# Substitutions in a minibinder against an AlwI family endonuclease

The target is an AlwI family type II restriction endonuclease from Helicobacter suis, possibly a single domain of it. The starting design is a helical minibinder of 90 residues. All structures and binding effects here are computed with a model, not measured.

Target sequence: MILIYEKALKLLESTNTRRFKKIQVCGEGVDDYIRKMHITQLITLRGGGFFIDLNAFESAKIDYVIQRYTNYPKHNNSLSYFTYMGTIDNYILNIPLSIDNATKKSVKIQALNHFAKTYTQEQIFSELKILATKKASKDTLLKNIPELTRLEFLTSIALKKIYRDLEVLPNYSVDDEGLPTSHASGGKPDIICDDSSSHAITEVSLLCGRVQLSSELIPIARYLDEENKQHKDKHNFALFIAPIIHDDCQRYVKFVKQDEDLEICSLDIDSFIKRLKNTTHIAELLHV

Starting design: MNEKQKEFVKEVFKIGLSGDEEERDEQRKKLLKQFKQVKKDLGFTSQQISYLFVLLSGTDEEILESLKDVMDEETYKEFVEAWKEVMKEL

Predicted complex (target, then binder):
Amino acid sequence: MILIYEKALKLLESTNTRRFKKIQVCGEGVDDYIRKMHITQLITLRGGGFFIDLNAFESAKIDYVIQRYTNYPKHNNSLSYFTYMGTIDNYILNIPLSIDNATKKSVKIQALNHFAKTYTQEQIFSELKILATKKASKDTLLKNIPELTRLEFLTSIALKKIYRDLEVLPNYSVDDEGLPTSHASGGKPDIICDDSSSHAITEVSLLCGRVQLSSELIPIARYLDEENKQHKDKHNFALFIAPIIHDDCQRYVKFVKQDEDLEICSLDIDSFIKRLKNTTHIAELLHV
Amino acid sequence: MNEKQKEFVKEVFKIGLSGDEEERDEQRKKLLKQFKQVKKDLGFTSQQISYLFVLLSGTDEEILESLKDVMDEETYKEFVEAWKEVMKEL
Repeated sequence: MILIYEKALKLLESTNTRRFKKIQVCGEGVDDYIRKMHITQLITLRGGGFFIDLNAFESAKIDYVIQRYTNYPKHNNSLSYFTYMGTIDNYILNIPLSIDNATKKSVKIQALNHFAKTYTQEQIFSELKILATKKASKDTLLKNIPELTRLEFLTSIALKKIYRDLEVLPNYSVDDEGLPTSHASGGKPDIICDDSSSHAITEVSLLCGRVQLSSELIPIARYLDEENKQHKDKHNFALFIAPIIHDDCQRYVKFVKQDEDLEICSLDIDSFIKRLKNTTHIAELLHV
Repeated sequence: MNEKQKEFVKEVFKIGLSGDEEERDEQRKKLLKQFKQVKKDLGFTSQQISYLFVLLSGTDEEILESLKDVMDEETYKEFVEAWKEVMKEL
């Protein structure tokens, strides 16, 4: 920590310890860099988040980054630096995983099941409320997961823990420990849930206001319509979970059920937690 | 979009842009009851009906911009053109 602080002040060309407090540079600043590095998928968090290591899933990409970028050019100003850093390296985007997708999926599911057992219900609900109120997590692992990705992770864990026979398949990316690195990409549901009778898609958002309707619920309705076509023998529905649900979202949910026969349930996080406490099957989340 | 579809989209914008909240709410409720028949009669897709629902609930530049990432580029351009035509008439 002291070495990191001294190097950080040197890079800032500053001796001003009041502006650059040790706890901010060595605590909050380090945590921020770890989260950013983890999003790249080049590192993994081991030992309950206590250690950084190289992500085994990306060894070919890591080797390329080291070879290509060890001797990057020095920049005299912020504009030149950000222009260089904003240049897209299409070669790196096409480097394949160092492991097959089936094994990566298996690691993700095993880790999800592990965390569902390891975190208590009270811990999961507390961390969901921390997200809903935009507070910082103090949990050693969860503090290193970006807020939207963390909402996807906690929602997946909560669903798996409460509904034991439910298959929960989140679409977030993971490192070789199965810890989420980045949120689900667009064009697919965030979380797919299946049991013998139900096929549910679950979407999560940190958005507030009317943009919840345009940016989140309209894609959800499209996904659900597609899932209905593929799973005609199940009760298909969608869940939309956010800290606050705008009134227009509730009006839309009623409209698409009446006019398109699409069953969508929008829940704020507090309502989601309350229903999780009082239900034993995922389809019961649709009812008050 | 054909001309009948475009005229309906412009009607939705006129209501969504109205500054009189009480009149807008009454007009919105009346028009929403027609959406199922309008979809059939004018040949709108389910996705286009959802876009019209959003705009009818209230239209501003933020809402239009948020729809840009949800619509295909051609559909978005047609909706923006209809919006601009309504703005000229106001």

Residues numbered up to 90 belong to the binder, and those above 200 to the target. The binder's third helix lies against a largely nonpolar patch on the target's helices. F53 nestles among L213, R251, Y252 and F255, while S50 touches I218 and hydrogen-bonds to Y252. I49, Y51 and V54 pack around them.

At one edge, helix 2 rests L32 and F35 on F255, and K39 forms a salt bridge with E260. At the other, the backbone of G58 hydrogen-bonds to R210, and helix 4 runs along the target from R210 to P219.

## Trial 1: V54N+S57Q+A82L

Predicted affinity is higher with V54N+S57Q+A82L than for the starting design. N54 keeps valine's contacts with L213 and I218 but gives up S214. Where S57 only grazes R210 and D248, the longer glutamine lies against D248, and elsewhere S66 gains contact with V211. Position 82, in helix 5, has no stable target contact before or after. Glutamine's reach may help, although the three effects cannot be separated. All three substitutions are carried forward.

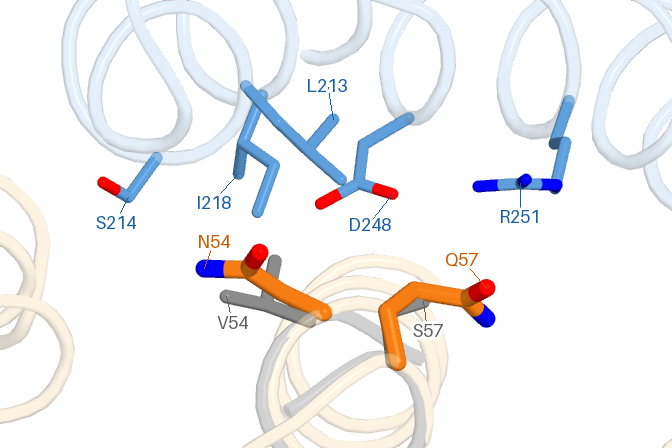
V54N and S57Q with target L213, S214, I218, D248 and R251, showing old side chains in gray, new ones in orange and target residues in blue. Here and below, any dashes link polar atoms that lie close in one sampled model; the text goes by what most predictions agree on, which may be fewer bonds.

## Trial 2: K39W+Q47N+N54D

K39W+Q47N+N54D makes a far poorer predicted binder than the best design so far. The model cannot place it reliably, so any explanation rests on the old contacts. Tryptophan cannot replace the K39 salt bridge to E260, and asparagine may fall short of R222, which Q47 touches. D54 would put a charge beside nonpolar L213 and I218, where shedding water is costly.

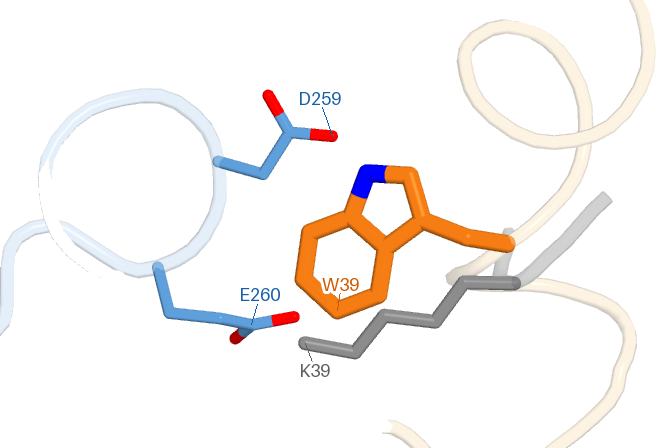
K39W near target D259 and E260, with the variant overlaid on the earlier design's pose.

## Trial 3: S50W+F53S+N54L

Predicted binding is greatly reduced by S50W+F53S+N54L, and no dependable bound structure emerges. Tryptophan probably crowds the space where S50 meets I218 and Y252, while serine at 53 removes the ring that spans L213 to F255. Leucine at 54 looks compatible with its nonpolar neighbors, but cannot be judged in this company.

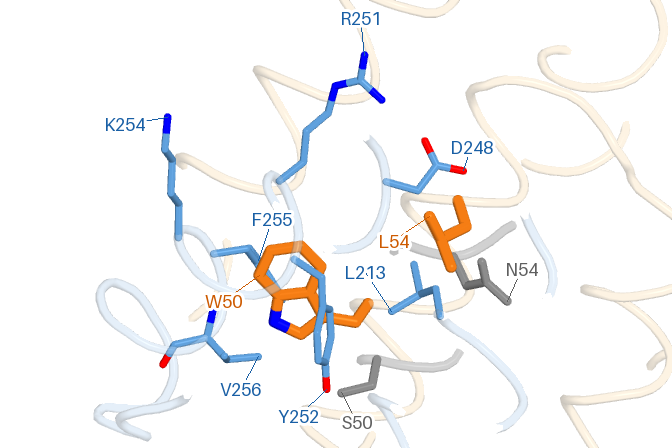
S50W and N54L superimposed on the earlier pose, near target L213, R251, Y252 and F255.

## Trial 4: K39Q+I49Y+N54F

The combination K39Q+I49Y+N54F is expected to hurt considerably. Neutral Q39 loses the salt bridge to E260. Y49 stays on F255 and adds a hydrogen bond to D259, while F54 contacts R210, L213 and S214 and makes a backbone hydrogen bond to R210. However, F53 loses L213, and both E62 and S66 lose V211. The bulkier side chains may win their own contacts by displacing the packing around them.

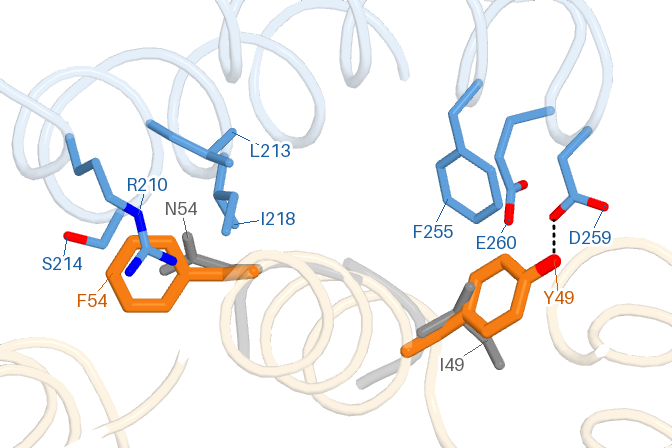
N54F and I49Y with target R210, L213, S214, F255 and D259.

## Trial 5: S50L+Q57R+G58D

With S50L+Q57R+G58D, the design is much less likely to bind, by the model, and its position is uncertain. Leucine lacks the hydroxyl that S50 offers Y252. Arginine at 57 could pair with D248, but would also approach the positive R251. Glycine permits backbone angles that most residues resist, so replacing G58 may disturb the loop's hydrogen bond to R210.

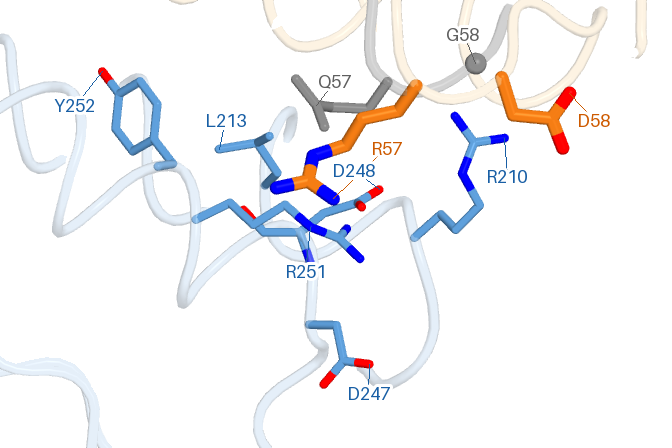
Q57R and G58D placed on the earlier pose, beside target R210, D247, D248 and R251.

## Trial 6: S50V+Y51V+I63D

S50V+Y51V+I63D gives far lower predicted affinity, with no trustworthy complex to inspect. Valine cannot supply the side-chain hydrogen bond of S50, and offers I218 less surface than Y51 does. Adjacent beta-branched residues may also weaken helix 3. Aspartate at 63 might attract R210, but sacrifices the nonpolar surface that isoleucine lays against it.

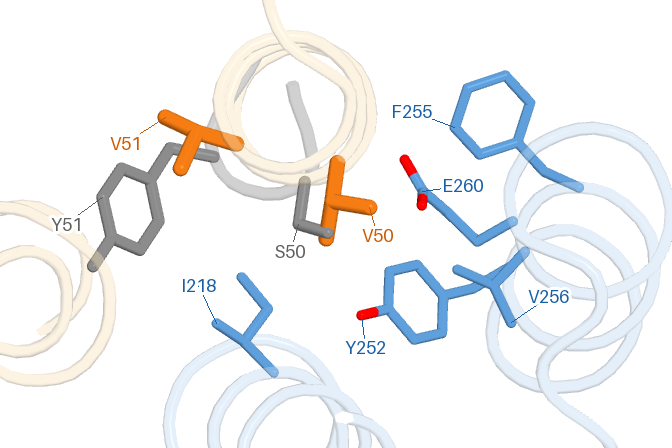
S50V and Y51V with target I218, Y252 and F255.

## Trial 7: F53Y+E62S+V70H

The variant F53Y+E62S+V70H is a much poorer predicted binder, and its binding mode is unresolved. Tyrosine adds a hydroxyl to the closely surrounded ring at 53, where there may be little room. In helix 4, serine has less reach toward V211 than E62, and histidine brings a larger, polar ring to the spot where V70 meets P219.

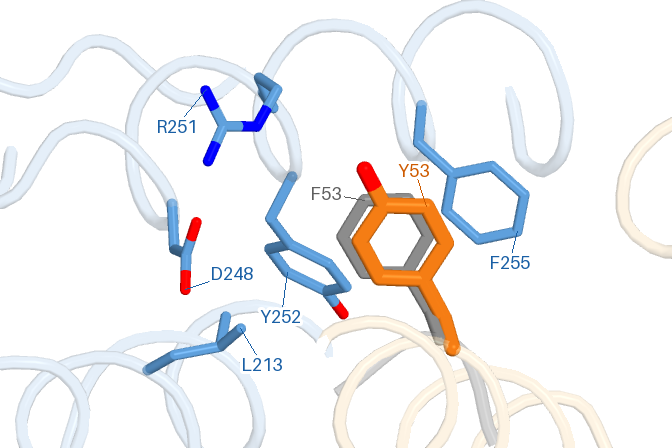
F53Y among target L213, D248, R251, Y252 and F255.

## Trial 8: Q47I+Y51M+F53L

Predicted binding is sharply reduced with Q47I+Y51M+F53L, and the new contacts cannot be assigned reliably. Two aromatic rings disappear together: Y51 against I218 and F53 in the central patch. Q47, beside R222, becomes nonpolar. Since all three replacements are hydrophobic, the result suggests that this surface needs a matching shape as well as nonpolar character.

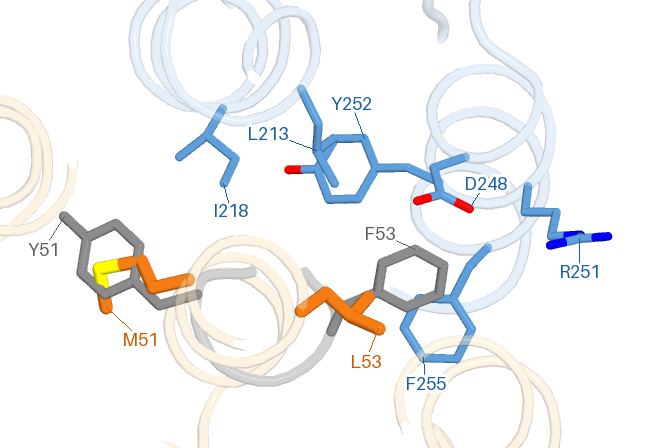
F53L and Y51M with target L213, I218, Y252 and F255.

## Trial 9: L67F+V70T+W83Y

Predicted binding is improved by L67F+V70T+W83Y over the best design so far, the one from trial 1. Threonine resembles valine in shape and keeps the contact with P219, while its hydroxyl adds a hydrogen bond to the backbone of S214. F67 rests on S214 as leucine does, and neither residue at 83 steadily touches the target. The added hydrogen bond is a plausible contributor, though no variant isolates it. These substitutions join those from trial 1.

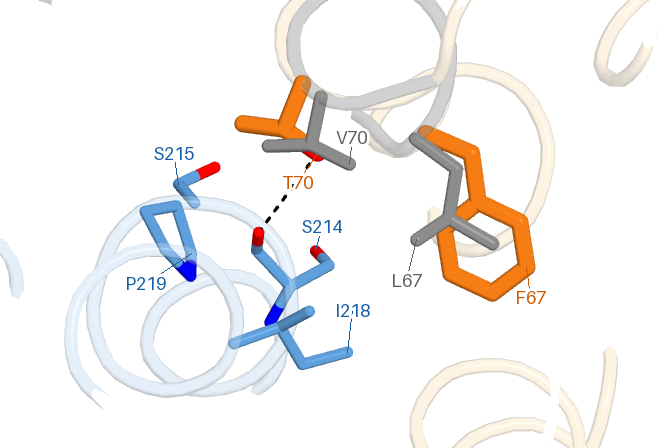
V70T and L67F with target S214, S215, I218 and P219.

## Trial 10: S46R+N54W+Q57W

Against the updated design, S46R+N54W+Q57W has much lower predicted affinity. R46 trades serine's hydrogen bond to E260 for salt bridges with D225 and E260, and K39 gains one with D259. W54 contacts R210, L213 and S214, with hydrogen bonds to R210 and D248. W57 leans on R251, losing glutamine's hydrogen bond there and its contact with D248.

Meanwhile F53 parts from L213, E62 parts from V211, and D60 loses a salt bridge with R210. As in trial 4, a large ring at 54 may disrupt more than it adds.

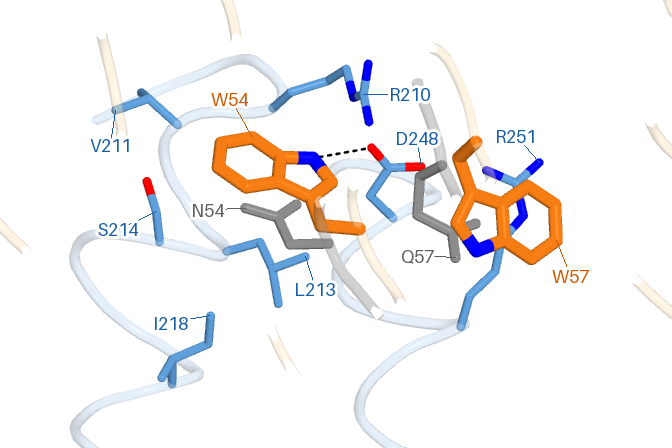
N54W and Q57W with target R210, L213, S214, D248 and R251.

## Trial 11: F35M+F53M+T70Q

By the model, F35M+F53M+T70Q is far less likely to bind and has no well-defined placement. F35 and F53 both contact F255, and flexible methionines probably match that ring less well. Glutamine at 70 can form hydrogen bonds, but may be too long to reproduce threonine's link to the S214 backbone.

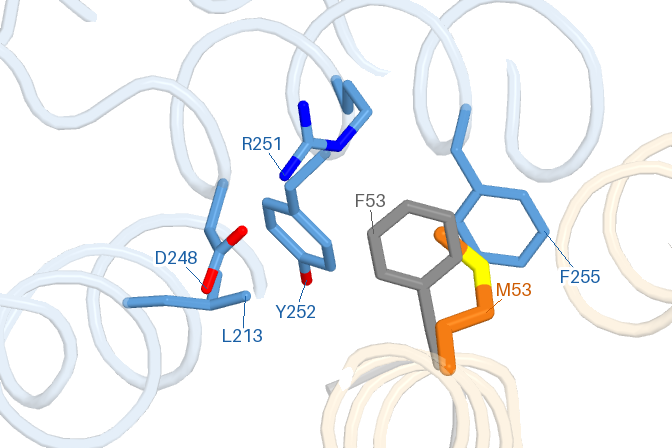
F53M overlaid on the earlier pose, among target L213, R251, Y252 and F255.

## Trial 12: L32K+K39R+S50V

Predicted affinity falls steeply with L32K+K39R+S50V, and the bound arrangement is uncertain. The positive residues look reasonable: L32 only brushes F255 and the acidic D259, and arginine could preserve the salt bridge to E260. Suspicion therefore falls on S50V, which again removes the hydroxyl beside Y252, though the other substitutions may contribute.

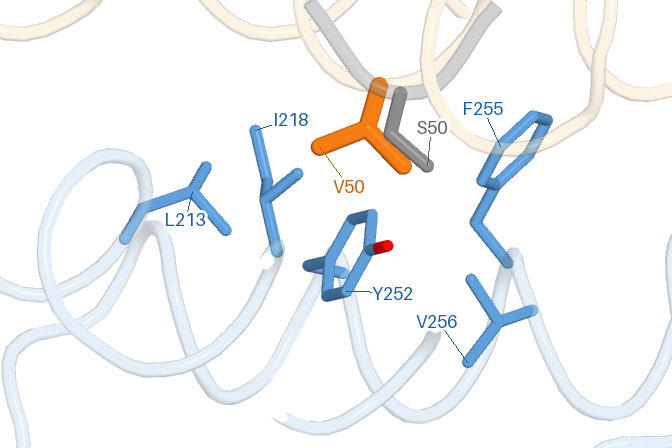
S50V superimposed on the earlier pose, near target I218, Y252, F255 and V256.

## Trial 13: K39R+F53Y+I63M

K39R+F53Y+I63M is expected to hurt binding badly. R39 forms salt bridges with both D259 and E260, Y53 hydrogen-bonds to the backbone of R251, and N54 gains hydrogen bonds to R210. Yet Y53 no longer touches L213, M63 keeps R210 but loses V211, S66 also loses V211, and the D60 salt bridge to R210 breaks. The new polar contacts apparently do not make up for the disturbed fit.

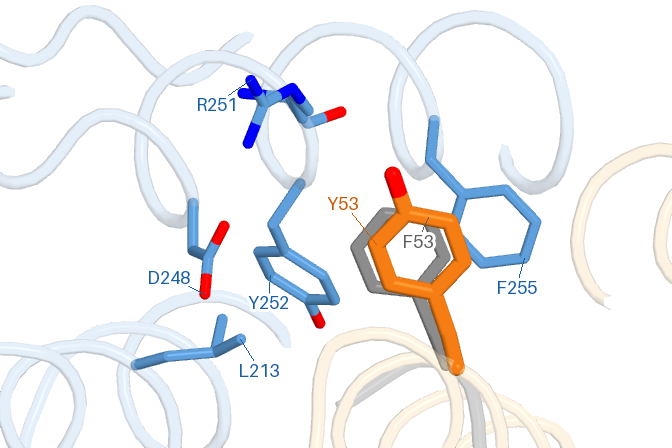
F53Y with target L213, D248, R251, Y252 and F255.

## Trial 14: I49D+Y51W+S66M

Introducing I49D+Y51W+S66M greatly reduces predicted binding, and the model settles on no convincing complex. Aspartate would put a charge where I49 covers F255, and tryptophan needs more room than Y51 beside I218. Methionine at 66 gives up serine's hydrogen bond to S214 and may crowd V211.

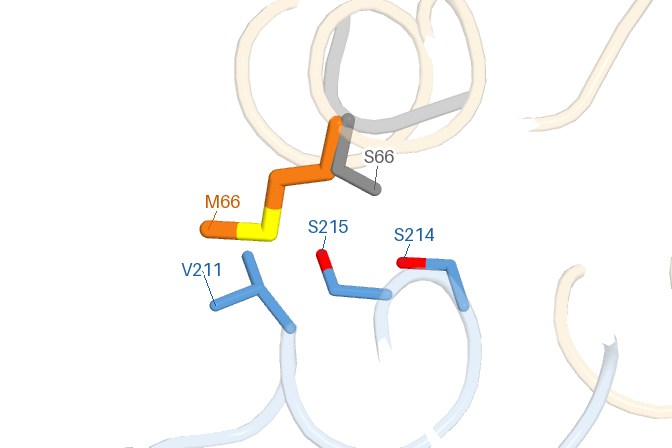
S66M placed on the earlier pose, beside target V211, S214 and S215.

## Trial 15: L32R+I49Y+F53D

L32R+I49Y+F53D yields a far poorer predicted binder, whose contacts cannot be read with confidence. Positions 32 and 49 both grow larger near F255. The likeliest problem is F53D: aspartate might attract R251, but cannot fill the ring's space against L213, Y252 and F255.

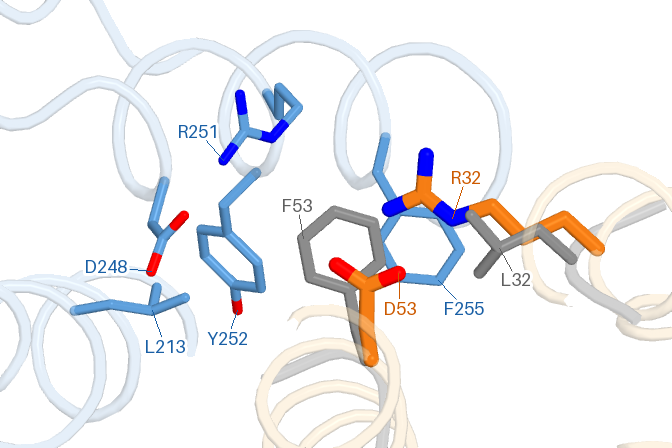
F53D and L32R overlaid on the earlier pose, with target L213, R251, Y252 and F255.

## The final design: V54N+S57Q+L67F+V70T+A82L+W83Y

The best design overall comes from trial 9 and includes the substitutions of trial 1. Its predicted affinity is far higher than that of the starting design, and its interface is modelled with confidence.

Final sequence: MNEKQKEFVKEVFKIGLSGDEEERDEQRKKLLKQFKQVKKDLGFTSQQISYLFNLLQGTDEEILESFKDTMDEETYKEFVELYKEVMKEL

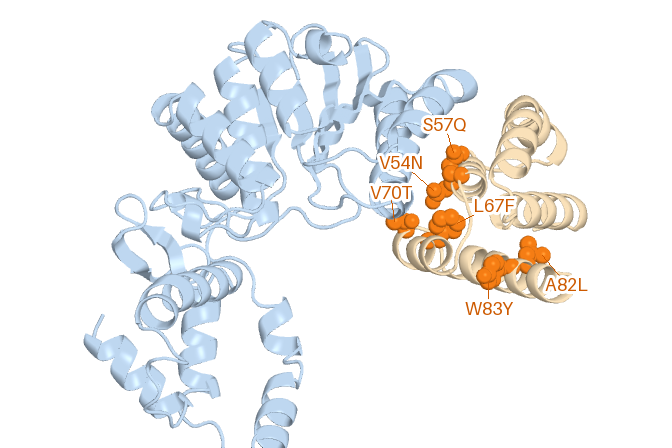
The whole final complex, with the target in pale blue, the binder in pale orange and side chains that differ from the start as orange spheres.

## What this target wants from a binder

The predictions favor a central helix with phenylalanine at 53, fitted among target L213, R251, Y252 and F255, and a small hydrogen-bonding serine at 50. Every variant that replaces either fares much worse, although each also carries other substitutions. Around them, F35 and I49 cover F255, and Y51 covers I218.

At the edges, the predictions favor polar groups of suitable reach: K39 and S46 toward E260, Q57 toward D248 and R251, the G58 backbone and D60 toward R210, and S66 and T70 toward S214. Position 54 accommodates a modest side chain such as asparagine.

They argue against large rings at 54, acidic residues facing the nonpolar patch, and extra polar contacts gained at the cost of packing. Every poorer variant with a readable interface adds hydrogen bonds or salt bridges, yet loses contact between position 53 and L213 along with some of the packing on V211.